# Nanobody variants against Helicobacter HypA

The target, hydrogenase maturation factor HypA: MHEYSVVTALLEQCDHYALESSAREIERVVVGIGEHSGIESALLQSAFETFKEESIYAKHAHLEIQIQPIMLACSSCGTSSTPEEQSYATCPKCASKSVRITQGRDMLLLRLEMLE

The starting nanobody (both chains are numbered sequentially): QVQLQESGGGLVQAGGSLRLSCAASGRTSSIAIMGWFRQAPGKEREFVAAILWLEGITYDADSVKGRFAISRDNAKNTVYLQMNSLKPEDTAVYYCAAARNLYNPANPEEYDYWGQGTQVTVSS

Predicted complex (target, then binder):
Amino acid sequence: MHEYSVVTALLEQCDHYALESSAREIERVVVGIGEHSGIESALLQSAFETFKEESIYAKHAHLEIQIQPIMLACSSCGTSSTPEEQSYATCPKCASKSVRITQGRDMLLLRLEMLE
Amino acid sequence: QVQLQESGGGLVQAGGSLRLSCAASGRTSSIAIMGWFRQAPGKEREFVAAILWLEGITYDADSVKGRFAISRDNAKNTVYLQMNSLKPEDTAVYYCAAARNLYNPANPEEYDYWGQGTQVTVSS
């Protein structure tokens, strides 16, 4: 399952940060999930609860998921915005087609709350 | 509760450079993203740049892309804005901001903590 691989990589990353910080444990793992990332939040949560038992630092951690929208940056007017009417190719402010997607297609580790 | 303190503003000639700093204190582990906004007189507060605290991923407004670079020093809980090739249009009060959640990094209403601001003035 895709979410299992994602969680395994996430927990390895968490253990790395905890070790670097000389932490005793991780209390909370906060991730951002892009709405176009292909990751299902409920499946990710379930996989996390299963696989965290194998982590030295995250065994008792709570996973918090924040859904992240698609964001567009317009090179014509300089605006950053969310798409209107599911149009990802047009700036909602100036109607220019000179836009690029800057957020919403990835999973990101936003923060860790740790005990030291 | 997080407190933010900006420094590094001032007067500079067009084409010059400045480096802004923003030191965070308090419960800094609750921060997911830090950023810079600016506000010129009579205008709305404008997004400049932001950086994801842990992974270091950056977001830039197109108006400053290639000229401004945001960076961070996690050991000092500090974010920097390197401003190069400054133009008179960059004149504004620059505000440091931080948020616990990342939804729309360009929307100032989503940021939980704000500094007092530092004036940057770019002369012709």
């Amino acid at each position: 399952m895709h979410e299992y691989s994602v969680v395994t990589a996430l927990l390895e990353q968490c253990d790395h940060y905890a070790l670097e910080s000389s932490a005793r444990e991780i209390e909370r793992v906060v991730v951002g999930i892009g709405e176009h990332s292909g990751i299902e939040s409920a499946l990710l949560q379930s996989a996390f609860e299963t696989f965290k038992e194998e982590s030295i630092y995250a065994k008792h951690a709570h996973l918090e998921i924040q859904i992240q929208p698609i964001m567009l940056a317009c090179s014509s007017c300089g605006t950053s915005s969310t798409p209107e009417e599911q149009s990802y190719a047009t700036c909602p402010k100036c109607a220019s087609k000179s836009v690029r997607i800057t957020q919403g297609r990835d999973m990101l580790l936003l923060r860790l709350e740790m005990l030291e | 509760q997080v407190q933010l303190q900006e420094s590094g503003g001032g007067l500079v000639q067009a084409g010059g450079s400045l480096r802004l700093s923003c030191a965070a204190s308090g419960r800094t582990s609750s921060i997911a993203i830090m950023g810079w906004f600016r506000q010129a007189p009579g205008k709305e507060r404008e997004f400049v740049a932001a950086i994801l605290w842990l992974e270091g991923i950056t977001y830039d407004a197109d108006s400053v892309k290639g000229r401004f670079a945001i960076s961070r020093d996690n050991a000092k809980n500090t974010v920097y804005l390197q401003m190069n090739s400054l133009k008179p249009e960059d004149t504004a009060v620059y505000y440091c901001a931080a948020a616990r959640n990342l939804y729309n990094p360009a929307n100032p209403e989503e940021y939980d903590y704000w500094g007092q601001g530092t004036q940057v003035t770019v002369s012709s």

All structures and effects on binding described here are computed, not measured.

## Asp29, Ile30, Lys100 and Ser106

The binder receives aspartate in place of Ser29, isoleucine in place of Ser30, lysine in place of Arg100 and serine in place of Ala106. Ser30 in CDR1 hydrogen-bonds through its backbone to target Arg111, while the others only graze HypA.

Predicted binding is greatly reduced, so the starting design remains the current lead. No reliable pose emerges to show which replacement is responsible.

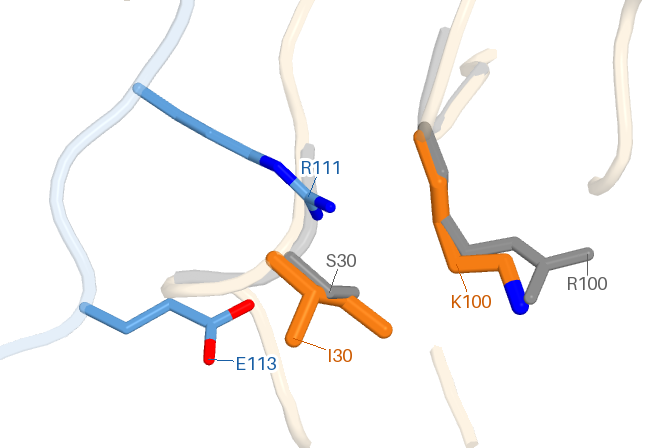
Lys100 and Ile30 overlaid on the earlier pose near target Arg111 and Glu113, with old side chains gray, new ones orange and target residues blue. Only one of the repeated predictions is pictured each time, with dashes for its possible hydrogen bonds; the text follows the consensus of the predictions, so the two can differ.

## Tyr29, Trp52, Ile54 and Phe103

This variant has tyrosine in place of peripheral Ser29, tryptophan in place of Leu52, isoleucine in place of Leu54 and phenylalanine in place of Tyr103. In CDR2, Leu52 rests on target Leu108, and Leu54 on target Tyr17 and residues 109–111. Tyr103 in CDR3 meets target Pro69 and Gln103.

Predicted binding is essentially unchanged, and the lead stays. Trp52 also reaches target Leu110, Ile54 trades that residue for Leu112, and Phe103 keeps the tyrosine's contacts. Binder Leu102 loses several contacts, which may offset the gains.

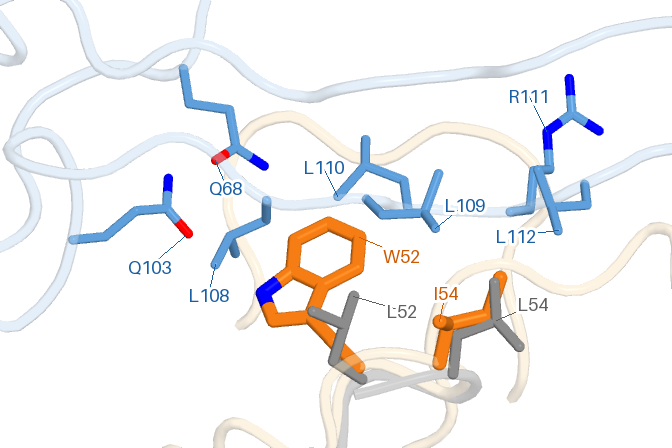
Ile54 and Trp52 beside target residues 108–112.

## Ser59, Asp101, Arg103 and Tyr104

Serine goes in place of Tyr59, aspartate in place of Asn101, arginine in place of Tyr103 and tyrosine in place of Asn104. Tyr59 makes little contact, but the three CDR3 residues lie against target Gln66, Pro69 and Met71, respectively.

The combination is predicted to diminish binding sharply and is dropped. It has no dependable pose, and altering three contacting residues together may disturb the loop's fit.

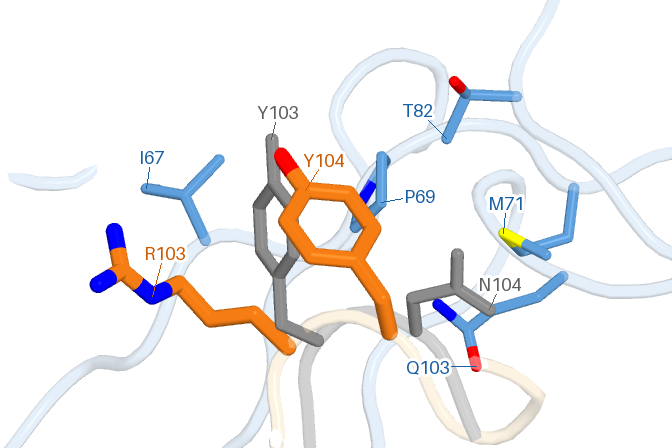
Tyr104 and Arg103 overlaid on the earlier pose near target Pro69 and Met71.

## Phe31, Gln100, Phe101 and Glu103

Here the binder has phenylalanine in place of both Ile31 and Asn101, glutamine in place of Arg100 and glutamate in place of Tyr103. Ile31 and Arg100 skim target Arg111, Asn101 hydrogen-bonds to target Gln66, and Tyr103 rests on target Pro69.

Predicted binding is reduced, and the lead stands. Glu103 keeps the tyrosine's contacts. Phe101 still lies against Gln66 but has no polar group for the hydrogen bond, a plausible cost.

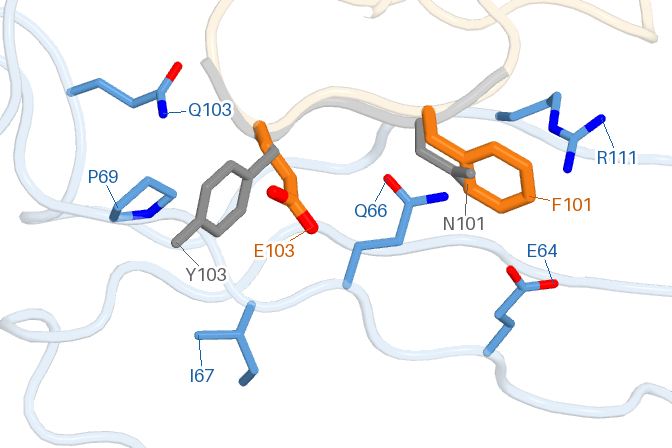
Glu103 and Phe101 near target Pro69 and Gln66.

## Phe52, Phe59, Asn103 and Gly106

Phenylalanine stands in place of Leu52 and Tyr59, asparagine in place of Tyr103 and glycine in place of Ala106. Leu52 and Tyr103 sit on target Leu108 and Pro69, while the other two are marginal.

Predicted binding is much reduced, with no trustworthy pose, and the variant is discarded. Position 52 has already accommodated a larger ring, so losing the ring at 103 or loosening CDR3 with glycine seems a likelier cause.

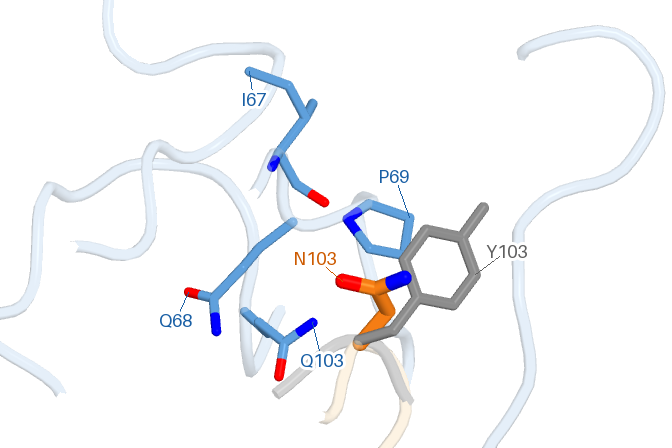
Asn103 near target Pro69 and Gln103.

## Asp101, Asp104 and Leu106

CDR3 takes aspartate in place of both Asn101 and Asn104, and leucine in place of Ala106. The asparagines contact target Gln66 and Met71, and the alanine just reaches target Ser80.

Predicted binding is improved, and this variant becomes the current lead. Asp101 keeps the hydrogen bond to Gln66, despite the like charge of nearby target Glu64. Asp104 stays on Met71 and adds a hydrogen bond to Ser80, against which the longer Leu106 now packs. A firmer hold around Ser80 probably outweighs two hydrogen bonds lost elsewhere.

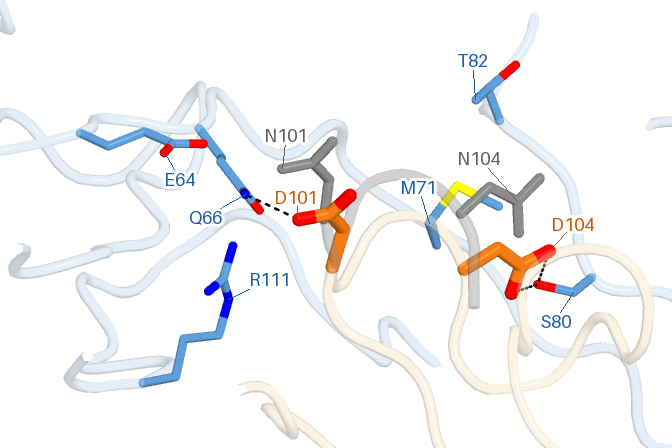
Asp101 and Asp104 with target Glu64, Gln66, Met71 and Ser80.

## Ile52, Asp55, Asn101 and Arg102

The replacements are isoleucine in place of Leu52, aspartate in place of Glu55, asparagine in place of Asp101 and arginine in place of Leu102. The old residues cover target Leu108, Leu109, Gln66 and Leu110, respectively.

This set is predicted to diminish binding greatly and is not kept. No credible pose results. Asn101 merely restores a starting residue, so suspicion falls more on the others, including arginine's charge beside nonpolar Leu110.

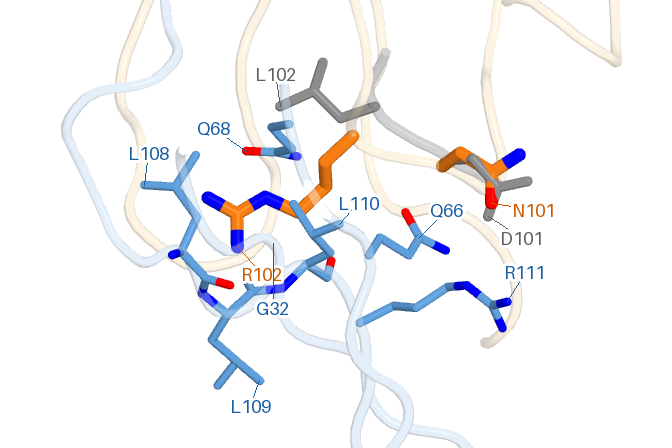
Arg102 and Asn101 overlaid on the earlier pose near target Gln66, Gln68 and Leu110.

## Gln55, Thr57, Tyr102 and Asn104

This variant carries glutamine in place of Glu55, threonine in place of Ile57, tyrosine in place of Leu102 and asparagine in place of Asp104. Glu55 lies on target Leu108 and Leu109, bonding to the latter's backbone, and Ile57 brushes Leu108. Leu102 meets target Gln68 and Leu110, and Asp104 bonds to target Ser80.

Predicted binding is strongly reduced, leaving the lead as it is. Tyr102 gains contact with Gln68, but Gln55 loses Leu109, Asn104 loses the Ser80 bond, and binder Asp62 loses its salt bridge to target Arg100. These losses probably dominate.

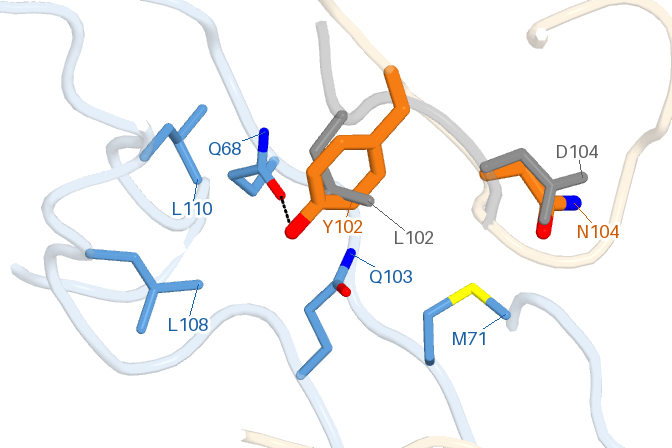
Tyr102 and Asn104 near target Gln68, Met71 and Leu110, with the old binder overlaid on the new pose.

## Leu29, Ser55, Tyr100 and Ile104

Leucine comes in place of peripheral Ser29, serine in place of Glu55, tyrosine in place of Arg100 and isoleucine in place of Asp104. Glu55 covers target Leu108 and Leu109, Arg100 in this lead pairs with target Glu113, and Asp104 bonds to target Ser80.

The variant is set aside because predicted binding is severely reduced. The salt bridge and Ser80 bond disappear, and Ser55 only grazes target Tyr17. Serine is probably too short to cover the leucines.

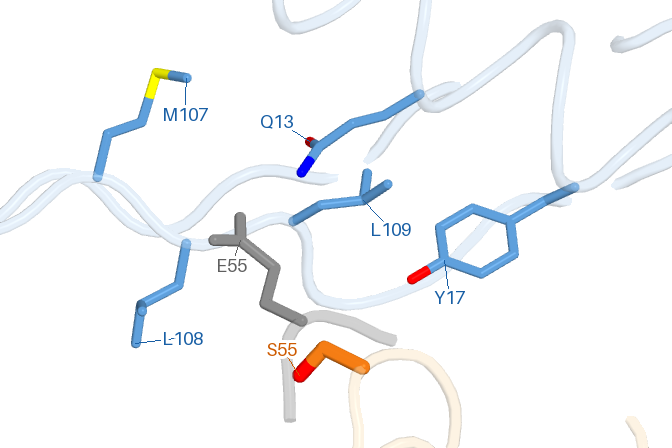
Ser55 near target Tyr17, Leu108 and Leu109.

## Asn29, Gln30, Ser32 and Ile55

The binder receives asparagine in place of Ser29, glutamine in place of Ser30, serine in place of Ala32 and isoleucine in place of Glu55. Both old serines skim target Arg111, Ala32 sits on target Leu110, and Glu55 contacts target Leu108 and Leu109.

These replacements are predicted to boost binding, and all enter the current lead. Asn29 and Gln30 remain peripheral. Ser32 keeps Leu110 and adds a hydrogen bond to Arg111. Ile55 gives up glutamate's hydrogen bond but packs against both leucines and target Tyr17, suggesting that nonpolar coverage matters more here. The shares of Ser32 and Ile55 cannot be separated.

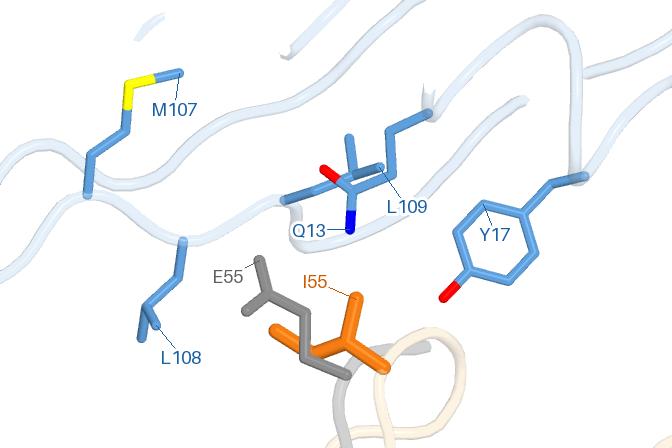
Ile55 with target Tyr17, Leu108 and Leu109.

## Lys100, Phe102 and Asp103

CDR3 has lysine in place of Arg100, phenylalanine in place of Leu102 and aspartate in place of Tyr103. The old residues hydrogen-bond through their backbones to target Arg111, Gln68 and Gln103, respectively.

Predicted binding is far reduced, and the lead holds. Lys100 and Asp103 preserve their predecessors' contacts. Phe102 touches target Leu110 but loses the Gln68 bond, perhaps because its ring shifts the loop.

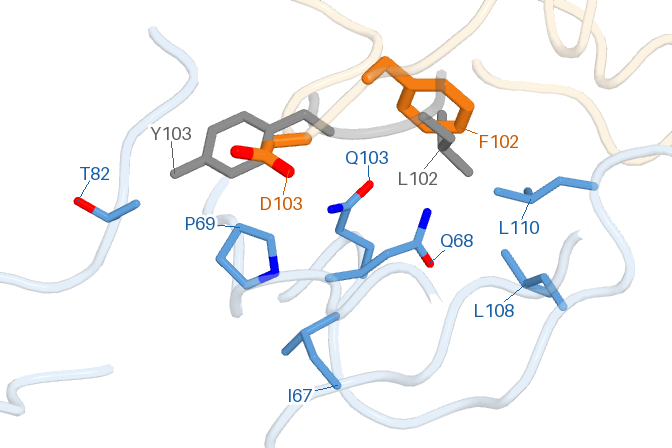
Phe102 and Asp103 near target Gln68, Pro69 and Leu110.

## Val57, Lys100, Val102 and Ala109

Valine goes in place of both Ile57 and Leu102, lysine in place of Arg100 and alanine in place of Glu109. Ile57 brushes target Leu108, Arg100 bonds to target Arg111, Leu102 meets target Gln68 and Leu110, and Glu109 has no lasting contact.

Predicted binding is improved, making this the current lead. Val102 keeps Leu110 and forms backbone hydrogen bonds to both target Gln66 and Gln68, so a smaller side chain may let the loop settle closer. Lys100 retains its backbone bond, while Val57 and Ala109 make no steady contact.

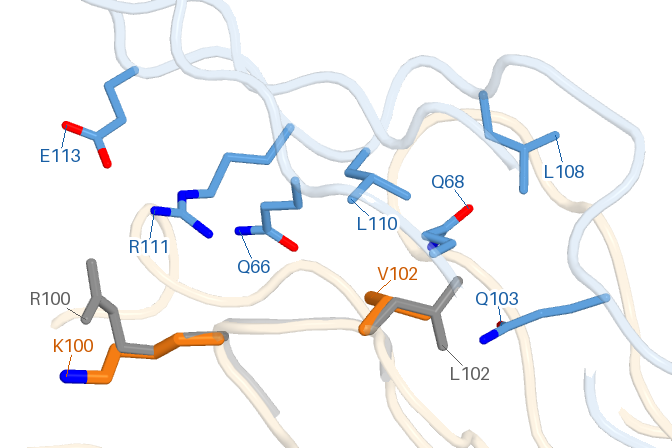
Val102 and Lys100 with target Gln66, Gln68, Leu110 and Arg111.

## Leu29, Trp30, Asn103 and Thr104

This variant has leucine in place of Asn29, tryptophan in place of Gln30, asparagine in place of Tyr103 and threonine in place of Asp104. The first two skim target Arg111, Tyr103 now rests on target Gln66, and Asp104 bonds to target Ser80.

The set is predicted to diminish binding heavily and is dropped. Asn103 loses Gln66, Thr104 loses Ser80, and binder Val102 leaves target Leu110, suggesting a loosened CDR3.

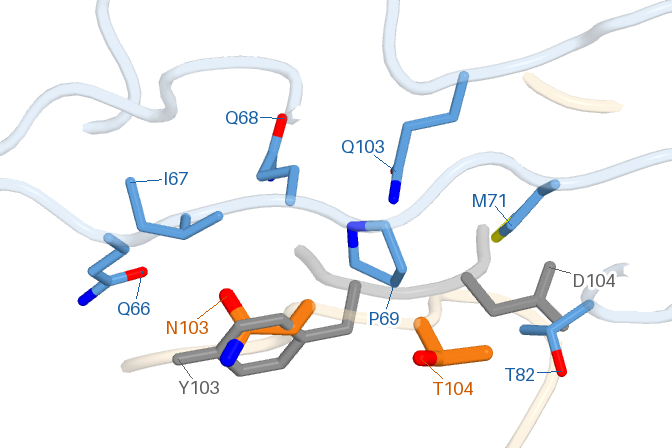
Asn103 and Thr104 near target Gln66, Met71 and Gln103.

## Ile101, Ile102, Pro103 and Gly106

Isoleucine stands in place of Asp101 and Val102, proline in place of Tyr103 and glycine in place of Leu106. The first three hydrogen-bond to target Gln66, Gln68 and Gln103 between them, and Leu106 packs on target Ser80 and Thr102.

Predicted binding is greatly reduced, no convincing pose appears, and the lead stays. Isoleucine lacks aspartate's polar group, proline constrains the backbone and glycine removes a packing surface, so any could contribute.

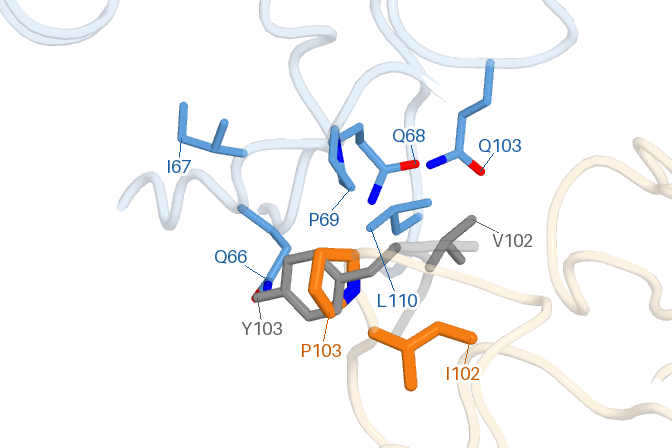
Pro103 and Ile102 near target Gln66, Gln68 and Gln103.

## Asp32, Glu54, Met55 and Tyr102

The replacements are aspartate in place of Ser32, glutamate in place of Leu54, methionine in place of Ile55 and tyrosine in place of Val102. Ser32 and Val102 touch target Leu110, while Leu54 and Ile55 share target Tyr17 and Leu109.

With predicted binding sharply reduced, the variant is discarded. Its pose is uncertain, but two new carboxylates facing a largely nonpolar surface are a plausible burden.

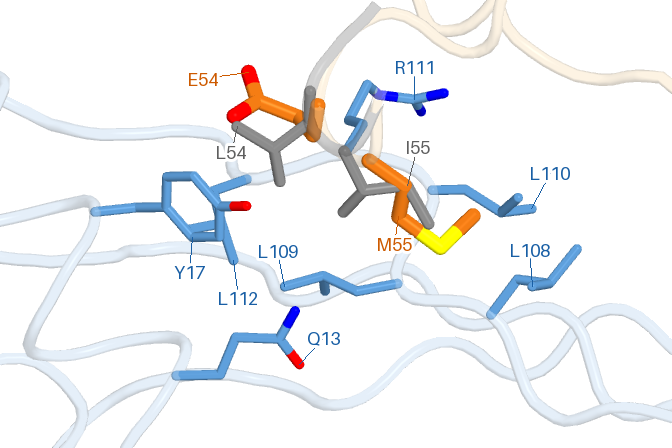
Met55 and Glu54 overlaid on the earlier pose near target Tyr17 and Leu109.

## Arg32, His103, Thr104 and Tyr106

Arginine comes in place of Ser32, histidine in place of Tyr103, threonine in place of Asp104 and tyrosine in place of Leu106. Ser32 bonds to target Arg111, Tyr103 rests on target Gln66, and the other two hold target Ser80.

Predicted binding is much reduced, and the lead is retained. No reliable pose emerges, though Arg32 may crowd and repel Arg111, and both Ser80 partners are altered.

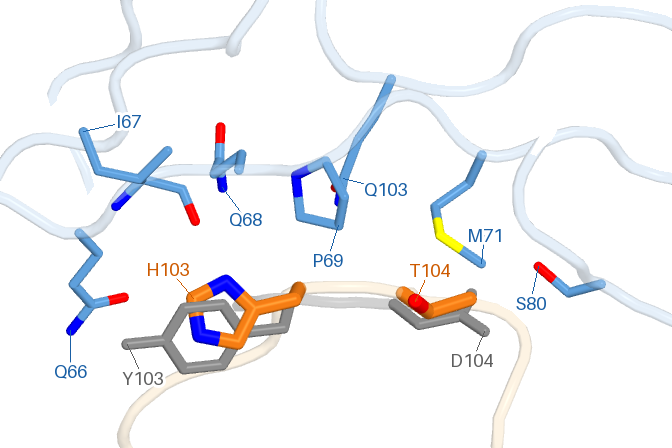
His103 and Thr104 overlaid on the earlier pose near target Gln66, Met71 and Ser80.

## What the predictions favor against HypA

The best design has a confidently modelled interface and far better predicted binding than the start: QVQLQESGGGLVQAGGSLRLSCAASGRTNQISIMGWFRQAPGKEREFVAAILWLIGVTYDADSVKGRFAISRDNAKNTVYLQMNSLKPEDTAVYYCAAAKDVYDPLNPAEYDYWGQGTQVTVSS

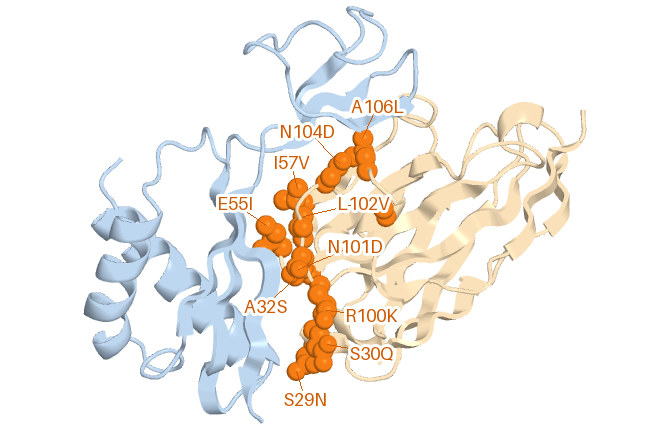
The final complex, with HypA pale blue, the binder pale orange and side chains that differ from the start as orange spheres.

Because replacements came in groups, these preferences are inferences. The predictions favor nonpolar binder residues at 52, 54 and 55, covering target Tyr17 and the strand from Leu108 to Leu112. They also favor a small hydrogen-bonding residue at 32, between target Leu110 and Arg111.

In CDR3, they favor a hydrogen-bond partner for target Gln66 at 101, compact valine at 102 and an aromatic ring at 103, with backbone bonds to target Gln66, Gln68 and Gln103. Asp104 and Leu106 hold the region around target Met71 and Ser80, and framework Asp62 pairs with target Arg100.

The predictions argue against charge at binder positions 32 or 54, short polar residues at 55, bulky ones at 102, and giving up the ring at 103 or the Ser80 hydrogen bond at 104.